# VH/VL design review: an antibody Fv against a pentatricopeptide repeat-containing protein

The target is a pentatricopeptide repeat-containing protein from *Cardamine amara* subsp. *amara*; the sequence shown may be one domain of it.

Target sequence: MRESGLEPDSATFVSVLSAFAQTGAISLGSWVHQYIVCEGIDLNVKLGTALINLYSRCGDVGKAREVFDKMKETNVAAWTAMISAYGTHGYGKEASITF

Starting design, VH and VL, each numbered sequentially along the chain as shown: VH: EVQLVESGGGLVQPGRSLRLSCTTSGFTFSDYFMSWFRQAPGKGLEWVGFIFNIDDGGTAEYAAFVKGRFTISRDDSRSIAYLQMTSLKPEDTAVYYCSRYDRKYRDYGYWGQGTLVTVSS VL: DILMTQTPLSLSVTPGQPASISCKSSQSHPFLRWLSRYYWYLQKPGQSPQLLIYETSKRFSGVPERFSGSGSGTDFTLKIRRVEAEDVGVYYCMQLLGSQSTFGQGTKVEIK

The predicted pose of the binder on its target:
């Protein structure tokens, strides 16, 4: 039952996006991303990294990079995810330049 | 008083283009996402597309049937949303409505009166 | 790809009698159902759509108490306790998920 003012927290979004990435349910994950944008939910490092991994899994390295570029703060996990996205999809030179 | 007024409809031939305007007043336009809906004669309501406010990137999203042919834009200085339609088909014949999306309350509570687009040879 | 299925598609009601309209969403994933919002609109003859119910059960400003919404999961209902002459028109349910809105086919309500 949904309650007024009750929203999924950031950890819930991370877990769900990770599950969608792992099961190949990329269209469902894209819906969640779109919802996050519509709701104005901030892309913290964990949430941004989860989105990068989602888009990397579906081969949309461009969207993964867009997420990375919009993150206010990044850490090793976010950089590693972006490097892995480039490496997995044959963008090794882009990975070298980014890092 | 919240007002939305659609304009720019009319009779056009297939393959032509038409731009609709949604002129708004009575609210802070820049705070709202905007959507276009349509209703073919004797048919139900159908979502056409949506544009984010500028602070969230100002990008647009479209229903699958119109993607690639229609472009939604906004001019926040004039409080106007636009629907640019190209490559029009007879099945695009409809009354077109605009509505503001209240992000805080998550509703389309205010609609314009609609403008009729007829695509016919 | 979400479908909103309304039943019935047409209703003929004696004034003062109740009316009930059902709407079913094809959204299958529990999390996306949690993120989805559900609405009812009335389009009176010759008019623009007007919002009646938002977020499943909340009446929009100025909507009479005879209108009530309910539902859970994928099944939603609009009830009109006592239909009045001004209630004629086409009723639409709508699902909102993120930027995307999906309407049901509509239910035409007429007075007998």
């Amino acid at each position: 039952m949904r309650e007024s003012g009750l929203e999924p927290d950031s950890a819930t979004f991370v877990s769900v996006l990770s599950a969608f990435a792992q099961t190949g349910a990329i269209s469902l994950g894209s819906w969640v991303h779109q919802y996050i944008v519509c709701e104005g939910i901030d892309l913290n490092v964990k949430l941004g990294t989860a989105l990068i991994n989602l888009y990397s899994r579906c081969g949309d390295v461009g969207k993964a990079r867009e997420v990375f570029d919009k993150m206010k703060e990044t850490n090793v996990a976010a950089w590693t995810a972006m490097i892995s996205a480039y490496g997995t999809h044959g963008y090794g030179k882009e990975a070298s330049i980014t890092f | 008083e919240v007002q939305l007024v659609e304009s720019g409809g009319g009779l056009v031939q297939p393959g032509r283009s038409l731009r609709l305007s949604c002129t708004t007043s009575g609210f802070t336009f820049s705070d709202y996402f905007m959507s276009w809906f349509r209703q073919a004669p004797g048919k139900g309501l159908e979502w056409v597309g949506f544009i984010f406010n500028i602070d969230d990137g100002g990008t647009a999203e479209y229903a699958a049937f119109v993607k690639g042919r229609f472009t939604i834009s906004r001019d926040d200085s004039r409080s106007i949303a636009y629907l640019q339609m190209t490559s029009l088909k007879p099945e695009d014949t409809a009354v077109y409505y605009c509505s503001r999306y209240d992000r805080k309350y998550r509703d389309y509570g205010y609609w314009g009166q609609g403008t009729l687009v007829t695509v016919s040879s | 790809d979400i479908l909103m299925t309304q039943t019935p598609l047409s209703l003929s009601v004696t004034p003062g009698q109740p009316a009930s309209i059902s709407c079913k969403s094809s959204q299958s994933h529990p999390f996306l159902r949690w993120l989805s919002r559900y609405y009812w609109y009335l389009q009176k003859p010759g008019q623009s759509p007007q919002l009646l119910i938002y977020e499943t059960s909340k009446r929009f400003s100025g909507v009479p108490e005879r209108f009530s919404g309910s539902g859970s999961g994928t099944d939603f209902t609009l009830k009109i306790r006592r239909v009045e002459a001004e209630d004629v028109g086409v009723y639409y349910c709508m699902q909102l998920l993120g930027s995307q809105s999906t309407f049901g086919q509509g239910t035409k309500v007429e007075i007998k």

Every structure and binding effect described here was computed by a model, and none should be taken as an experimental result.

Step 1. The change was VL Lys58→Thr in CDR-L2. Lys58 had no steady contact with the target. The Lys58→Thr variant's predicted affinity for the target was maintained, so the reference stayed as it was. Thr58 made no steady contact either. Swapping a long, charged side chain for a small polar one probably mattered little because the position lies outside the modelled interface.

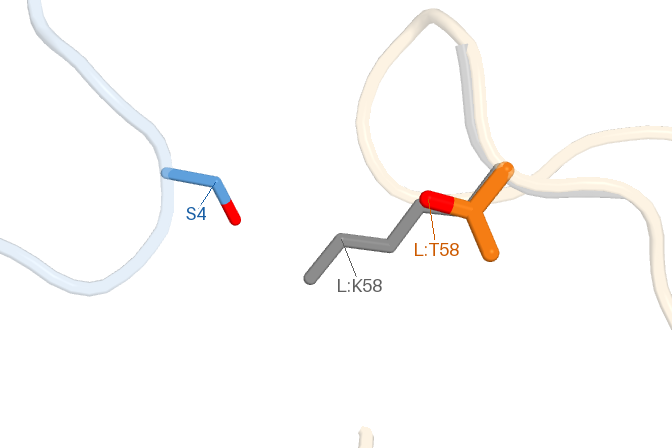
Close-up of VL Lys58→Thr with target Ser4; the old side chain is gray, the new one orange and the target residue blue. Here and below, any dashes link polar atoms that lie close in one sampled model; some don't hold up in repeat predictions, and the text doesn't count them.

Step 2. Two changes were made together: VH Phe52→Tyr in CDR-H2 and VL Ser99→Ala in CDR-L3. Phe52 had packed against target Val37 and Cys38, and Ser99 had hydrogen-bonded to target Gln34. Modeling suggested that, upon Phe52→Tyr and Ser99→Ala, the binder gained affinity for the target, and both changes were carried forward. Tyr52 kept its packing on Val37 only, while the backbones of VL Ala99 and Leu97 now hydrogen-bonded to Gln34. VL Arg37 also moved away from target Arg2, which may have eased a repulsion between like charges. The two changes cannot be credited separately.

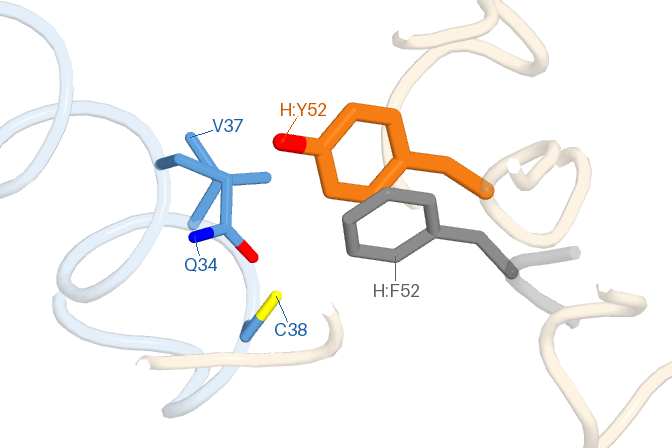
Close-up of VH Phe52→Tyr with target Gln34, Val37 and Cys38.

Step 3. The changes were VH Arg103→Tyr in CDR-H3 and VL Arg37→Val in CDR-L1. The Arg103 side chain had hydrogen-bonded to the backbone of target Val37 and Cys38, and VL Arg37 had formed a salt bridge with target Glu7. Predicted ranking of the pair against the reference: far worse. The reference was kept. The model no longer settled on a reliable binding mode, so there were no new contacts to read. Losing two positive charges, one of them paired with Glu7, is a likely contributor.

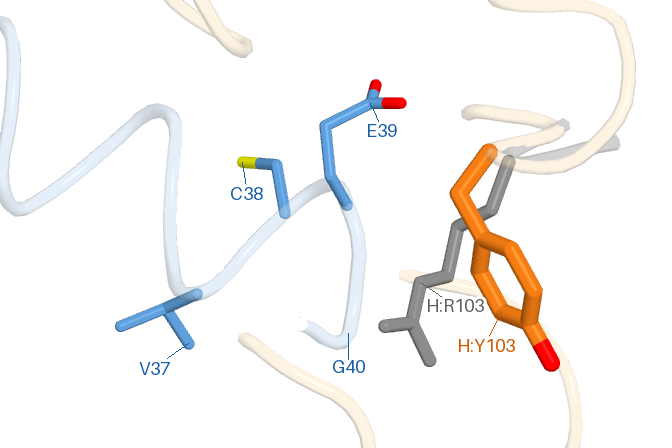
Close-up of VH Arg103→Tyr, the variant laid onto the earlier design's pose, with target Val37, Cys38, Glu39 and Gly40.

Step 4. The change was VL His29→Phe in CDR-L1, where His29 had packed on target Phe20. The His29→Phe variant's predicted affinity for the target was maintained, and the reference did not change. The pose shifted: Phe29 packed on Leu28 instead, VL Leu32 reached Val16 and Phe20, and VL Trp34 reached Phe13, while VL Phe31 lost Pro8, Thr12 and Phe13. The hydrophobic gains and losses may roughly have cancelled.

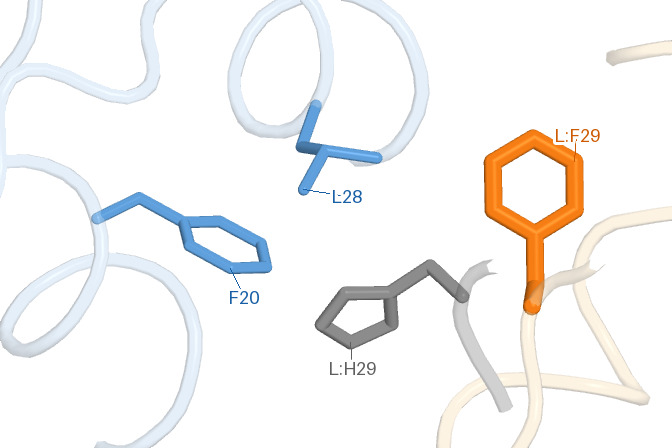
Close-up of VL His29→Phe with target Phe20 and Leu28.

Step 5. Two CDR-L1 changes came together, VL Phe31→Asp and VL Leu35→Ala. Phe31 had packed on target Pro8, Thr12, Phe13, Val16 and Val32, and Leu35 on Pro8, Phe13 and Tyr35. Modeling suggested that, upon Phe31→Asp and Leu35→Ala, the binder lost a great deal of affinity for the target; neither change was kept. No dependable pose was returned. A negative charge in place of an aromatic ring, together with a shortened neighbor, probably suits this hydrophobic surface poorly, though the shares are unknown.

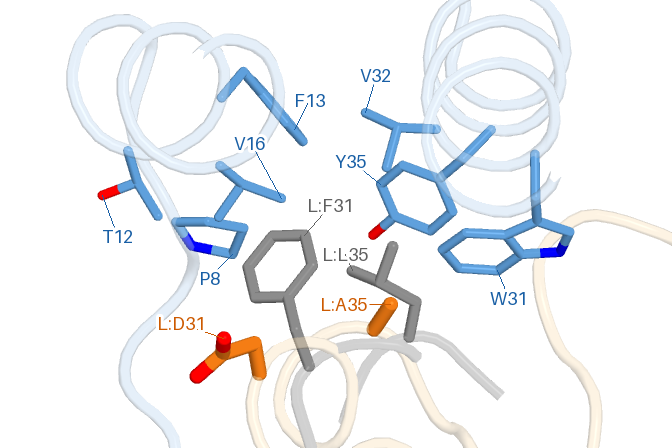
Close-up of VL Phe31→Asp and Leu35→Ala with target Pro8, Thr12, Phe13, Val16, Trp31, Val32 and Tyr35.

Step 6. The change was VL Gly98→Tyr in CDR-L3. Gly98 had made only light contact with target Gln34, Tyr35 and Cys38. Predicted ranking of Gly98→Tyr against the reference: far worse. The reference stood. The model gave no trustworthy placement for Tyr98, so the cause cannot be read from contacts; the bulk of the new ring at a close-fitting glycine may be part of it.

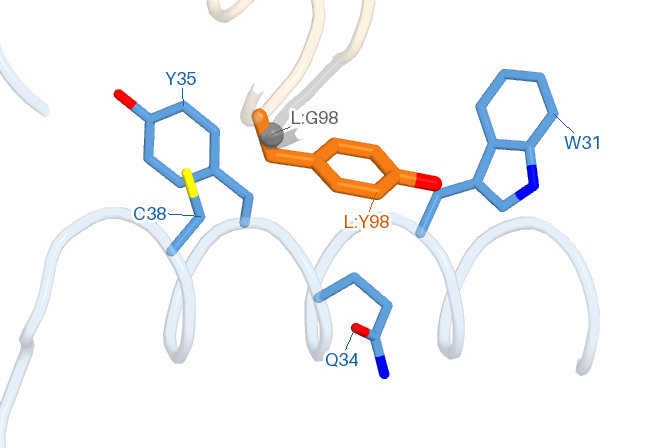
Close-up of VL Gly98→Tyr with target Trp31, Gln34, Tyr35 and Cys38.

Step 7. The changes were VH Phe33→His in CDR-H1 and VL Leu35→Asn in CDR-L1. Phe33 had packed on target Cys38, and Leu35 on target Pro8, Phe13 and Tyr35. The predicted affinity of the Phe33→His, Leu35→Asn variant for the target decreased sharply, and the reference was retained. Again the binding mode was unresolved. Both changes put a more polar side chain where a hydrophobic one had packed, a plausible shared cause.

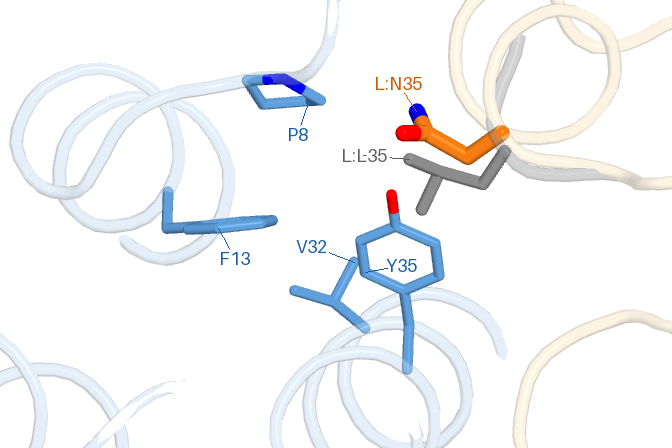
Close-up of VL Leu35→Asn with target Pro8, Phe13, Val32 and Tyr35.

Step 8. The changes were VL Trp34→Leu in CDR-L1 and VL Gly98→Val in CDR-L3. Trp34 had packed on target Leu6 and Pro8; Gly98 had only brushed Gln34, Tyr35 and Cys38. Modeling suggested that, upon Trp34→Leu and Gly98→Val, the binder retained its affinity for the target, so the reference was unchanged. Leu34 kept only Pro8, while Val98 packed on Trp31, Gln34, Tyr35 and Cys38. The backbone hydrogen bonds from VL Leu97 and Ala99 to Gln34 disappeared. Val98's added packing may have offset these losses.

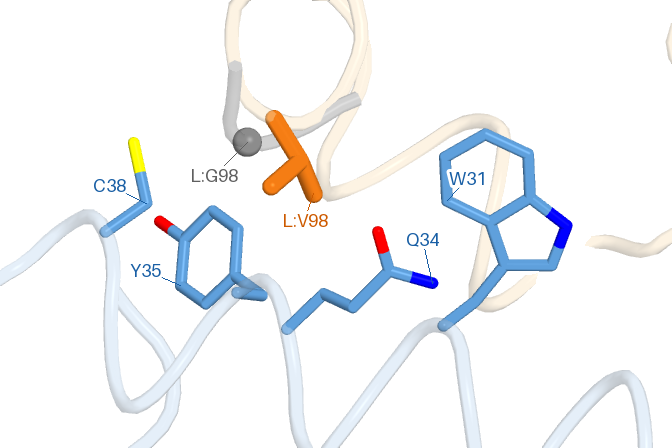
Close-up of VL Gly98→Val with target Trp31, Gln34, Tyr35 and Cys38.

Step 9. The change was VL His29→Asn, at the CDR-L1 position that packed on target Phe20. Predicted ranking of His29→Asn against the reference: equivalent. The reference stayed in place. Asn29 had only slight contact with Phe20 and Leu28. With Phe also tolerated here, the position appears to contribute little through any particular side chain.

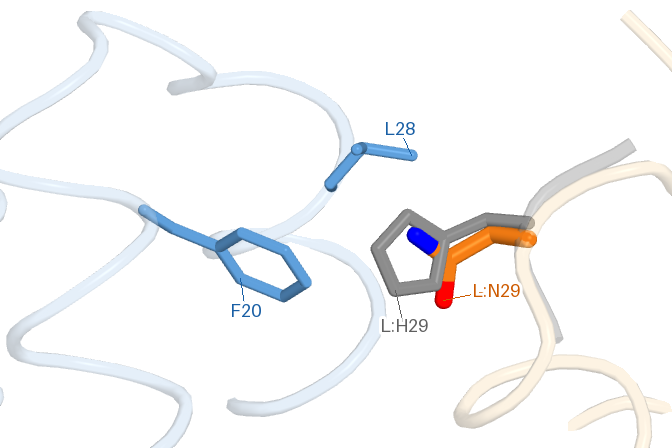
Close-up of VL His29→Asn with target Phe20 and Leu28.

Step 10. The change was VL Phe31→Pro in CDR-L1, made alone. Phe31 had packed on target Pro8, Thr12, Phe13, Val16 and Val32. The Phe31→Pro variant's predicted affinity for the target decreased, and the change was dropped. Pro31 packed only on Phe20, and the backbone hydrogen bonds from VL Leu97 and Ala99 to Gln34 were lost. Proline is hydrophobic but smaller and not aromatic, so it probably could not fill the space Phe31 had occupied.

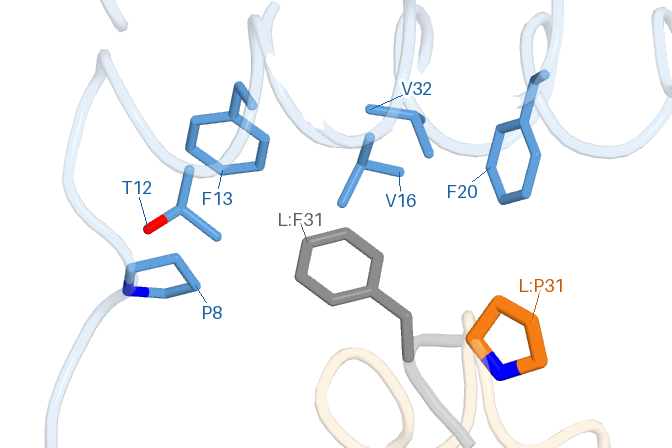
Close-up of VL Phe31→Pro with target Pro8, Thr12, Phe13, Val16, Phe20 and Val32.

Step 11. The change was VL Leu35→Ile in CDR-L1. Leu35 had packed on target Pro8, Phe13 and Tyr35. Modeling suggested that, upon Leu35→Ile, the binder gained affinity for the target, and Ile35 joined the reference. Ile35 held Pro8 and Tyr35 but not Phe13. Elsewhere VL Ile2 packed on Trp31 and VL Trp34 on Glu7, while VL Gln100 lost Trp31. Isoleucine keeps leucine's size and hydrophobicity in a different shape, but the contacts do not clearly explain the gain.

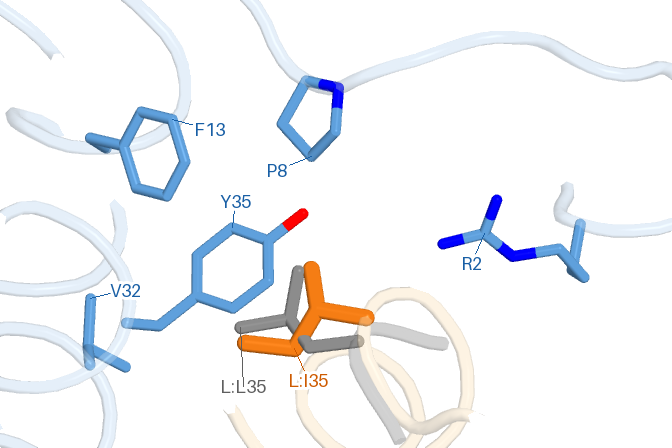
Close-up of VL Leu35→Ile with target Arg2, Pro8, Phe13, Val32 and Tyr35.

Step 12. The changes were VH Gly57→Leu in CDR-H2 and VL Gln100→Glu in CDR-L3. Gly57 had lightly touched target Lys70, and Gln100 had lightly touched Trp31 and Gln34. Predicted ranking of the pair against the reference: worse. Neither was carried forward. Leu57 packed on Val37, and Glu100 hydrogen-bonded to Trp31 and, through its backbone, to Gln34. These contacts look favorable, so they do not explain the drop.

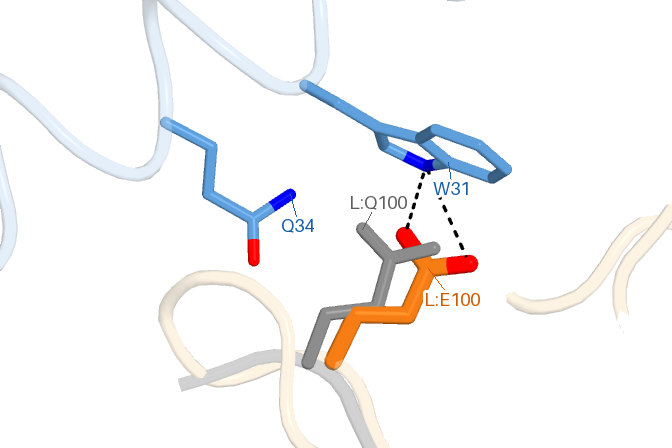
Close-up of VL Gln100→Glu with target Trp31 and Gln34.

Step 13. The changes were VH Asp55→Glu in CDR-H2 and, again, VL Gln100→Glu. Asp55 had no steady target contact; Gln100 had lightly touched Trp31 and Gln34. The predicted affinity of the Asp55→Glu, Gln100→Glu variant for the target was maintained, and the reference stayed put. Glu55 remained without steady contact, Glu100 hydrogen-bonded to Trp31, and VH Asp56 lost its packing on Val37. Asp55→Glu preserves the charge, which fits a small effect.

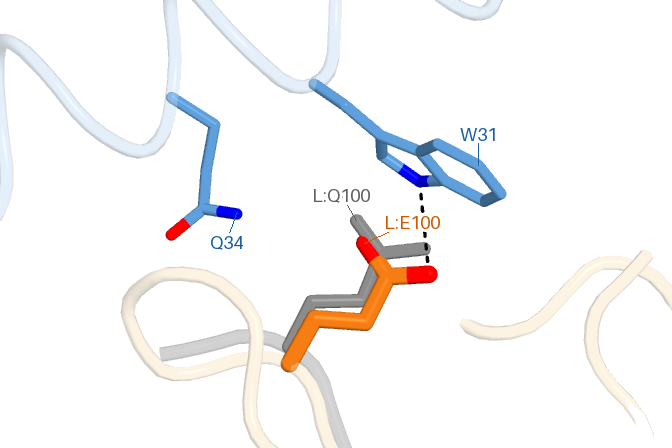
Close-up of VL Gln100→Glu, made alongside VH Asp55→Glu, with target Trp31 and Gln34.

Step 14. The changes were VH Phe33→His and VL Leu97→Asp. Phe33 had packed on target Cys38; Leu97 had packed on Trp31 and hydrogen-bonded to Gln34 through its backbone. Modeling suggested that, upon Phe33→His and Leu97→Asp, the binder lost much of its affinity for the target, and the reference was kept. His33 packed on Cys38 and hydrogen-bonded to its backbone, and Asp97 still packed on Trp31, but its bond to Gln34 was gone. VH Arg103 also lost its hydrogen bond to the Val37 backbone. A charge in place of Leu97's hydrophobic side chain is one likely cost.

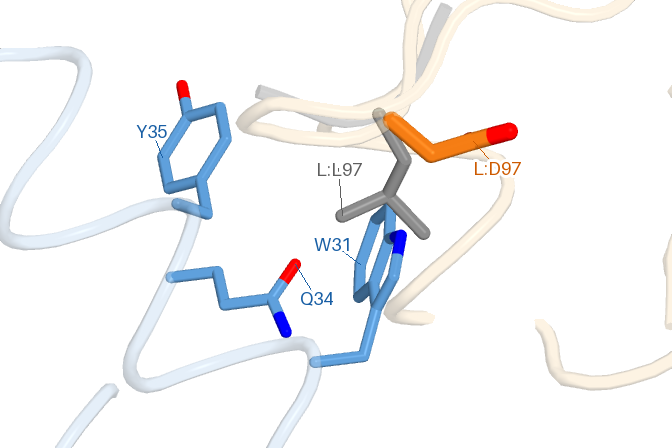
Close-up of VL Leu97→Asp with target Trp31, Gln34 and Tyr35.

Step 15. The changes were VH Tyr108→Phe in CDR-H3 and VL Gln100→Glu. Tyr108 had no steady target contact; Gln100 had lightly touched Trp31 and Gln34. Predicted ranking of the pair against the reference: better. Both were carried forward. Phe108 still made no steady contact. Glu100 packed on and hydrogen-bonded to Trp31, VH Glu61 did the same with Gln34, and VH Phe50 moved from Gln34 to Cys38. The new polar contacts may have helped, but the pair cannot be separated.

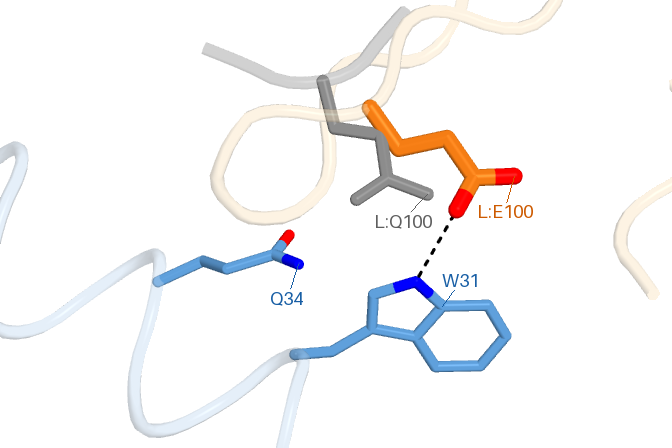
Close-up of VL Gln100→Glu, made alongside VH Tyr108→Phe, with target Trp31 and Gln34.

Step 16. The changes were VH Arg106→Lys in CDR-H3 and VL Phe31→Tyr in CDR-L1. Arg106 had packed on and formed a salt bridge with target Glu39; Phe31 had packed on Pro8, Thr12, Phe13, Val16 and Val32. The predicted affinity of the Arg106→Lys, Phe31→Tyr variant for the target decreased, and the reference remained. Lys106 kept the salt bridge but not the packing, and Tyr31 lost Pro8. VL Arg37 exchanged its salt bridge with Glu7 for one with Glu39 and lost its hydrogen bond to Tyr35. Tyr31's added hydroxyl may suit the hydrophobic site less well.

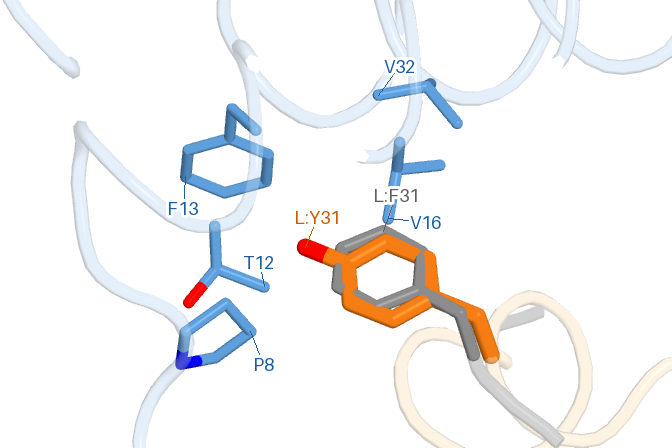
Close-up of VL Phe31→Tyr with target Pro8, Thr12, Phe13, Val16 and Val32.

Step 17. The changes were VH Gly57→Pro in CDR-H2 and VL Leu32→Asp in CDR-L1. Gly57 had lightly touched target Lys70, and Leu32 had packed on Leu28 and Trp31. Modeling suggested that, upon Gly57→Pro and Leu32→Asp, the binder lost affinity for the target by a wide margin; both were dropped. Pro57 had no steady contact, and Asp32 only grazed Leu28 and Trp31. A new salt bridge from VH Asp56 to Lys70 did not make up for this. A charged side chain against Leu28 and Trp31 is the likelier problem.

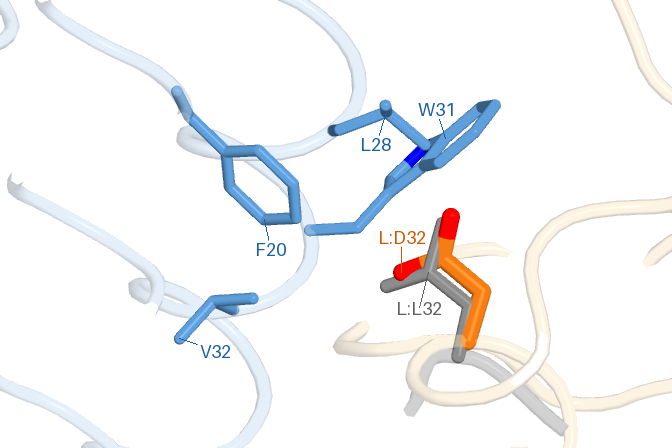
Close-up of VL Leu32→Asp with target Phe20, Leu28, Trp31 and Val32.

Step 18. The change was VL Gly98→Asn in CDR-L3, made alone. Gly98 had lightly touched target Trp31, Gln34, Tyr35 and Cys38. Predicted ranking of Gly98→Asn against the reference: far worse. The reference stood. Asn98 actually gained hydrogen bonds to Gln34 and to the backbone of Trp31 and Tyr35, along with packing, but VH Glu61 lost Gln34 and VH Phe50 lost Cys38. Those losses may contribute, though the contacts do not fully explain so large a drop.

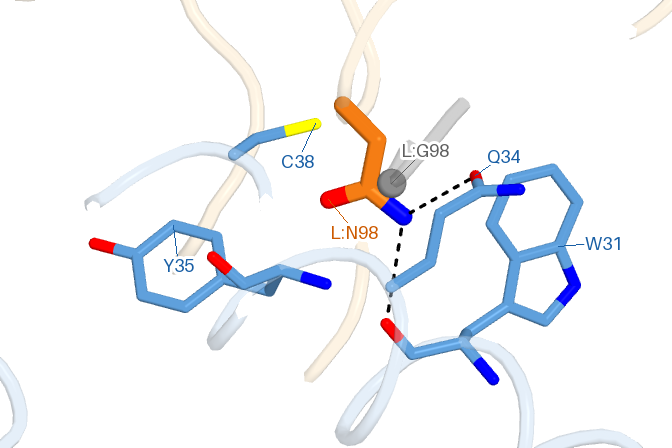
Close-up of VL Gly98→Asn with target Trp31, Gln34, Tyr35 and Cys38.

The best design overall was therefore the reference set at step 15, carrying VH Phe52→Tyr and Tyr108→Phe with VL Leu35→Ile, Ser99→Ala and Gln100→Glu. It was predicted to bind far better than the starting design.

Final design, VH and VL: VH: EVQLVESGGGLVQPGRSLRLSCTTSGFTFSDYFMSWFRQAPGKGLEWVGFIYNIDDGGTAEYAAFVKGRFTISRDDSRSIAYLQMTSLKPEDTAVYYCSRYDRKYRDFGYWGQGTLVTVSS VL: DILMTQTPLSLSVTPGQPASISCKSSQSHPFLRWISRYYWYLQKPGQSPQLLIYETSKRFSGVPERFSGSGSGTDFTLKIRRVEAEDVGVYYCMQLLGAESTFGQGTKVEIK

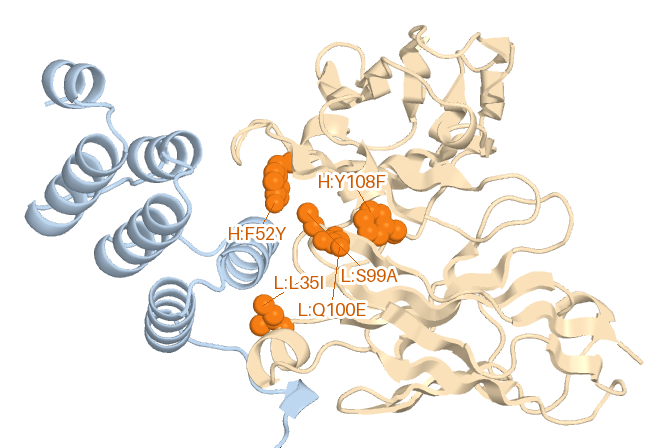
The whole final complex, with the target in pale blue, the binder in pale orange and the side chains that differ from the start as orange spheres.

What this target wants from a binder, as far as the predictions favor anything, is a hydrophobic CDR-L1 framed by a few well-placed charges. VL Phe31 is the clearest case: it spans Pro8, Thr12, Phe13, Val16 and Val32, Pro alone was worse, and Asp and Tyr fared badly in company. VL position 35 favors a branched hydrophobic side chain, with Ile ahead of Leu; Ala and Asn appeared only in failing pairs. VL Leu32 and Leu97 face Trp31 and are best left hydrophobic, since Asp at either came with a large predicted loss, though never alone.

Around the rim, the models favor keeping VL Arg37 near Glu7, VH Arg106 against Glu39 and VH Arg103 on the Val37 and Cys38 backbone, although each was tested only in pairs. VH Phe33 is also best kept, as His accompanied two large losses. VL Glu100 reaches Trp31, but its pairs ranked worse, equal and better, so its own value is unsettled.

VL Gly98 calls for caution: Tyr and Asn were each far worse alone, and Val was tolerated only alongside Trp34→Leu. VL His29 and Lys58 look free to vary. Above all, avoid placing acidic or polar groups against the hydrophobic surface, and do not count new contacts as gains by themselves: Asn98 made several and still ranked far worse.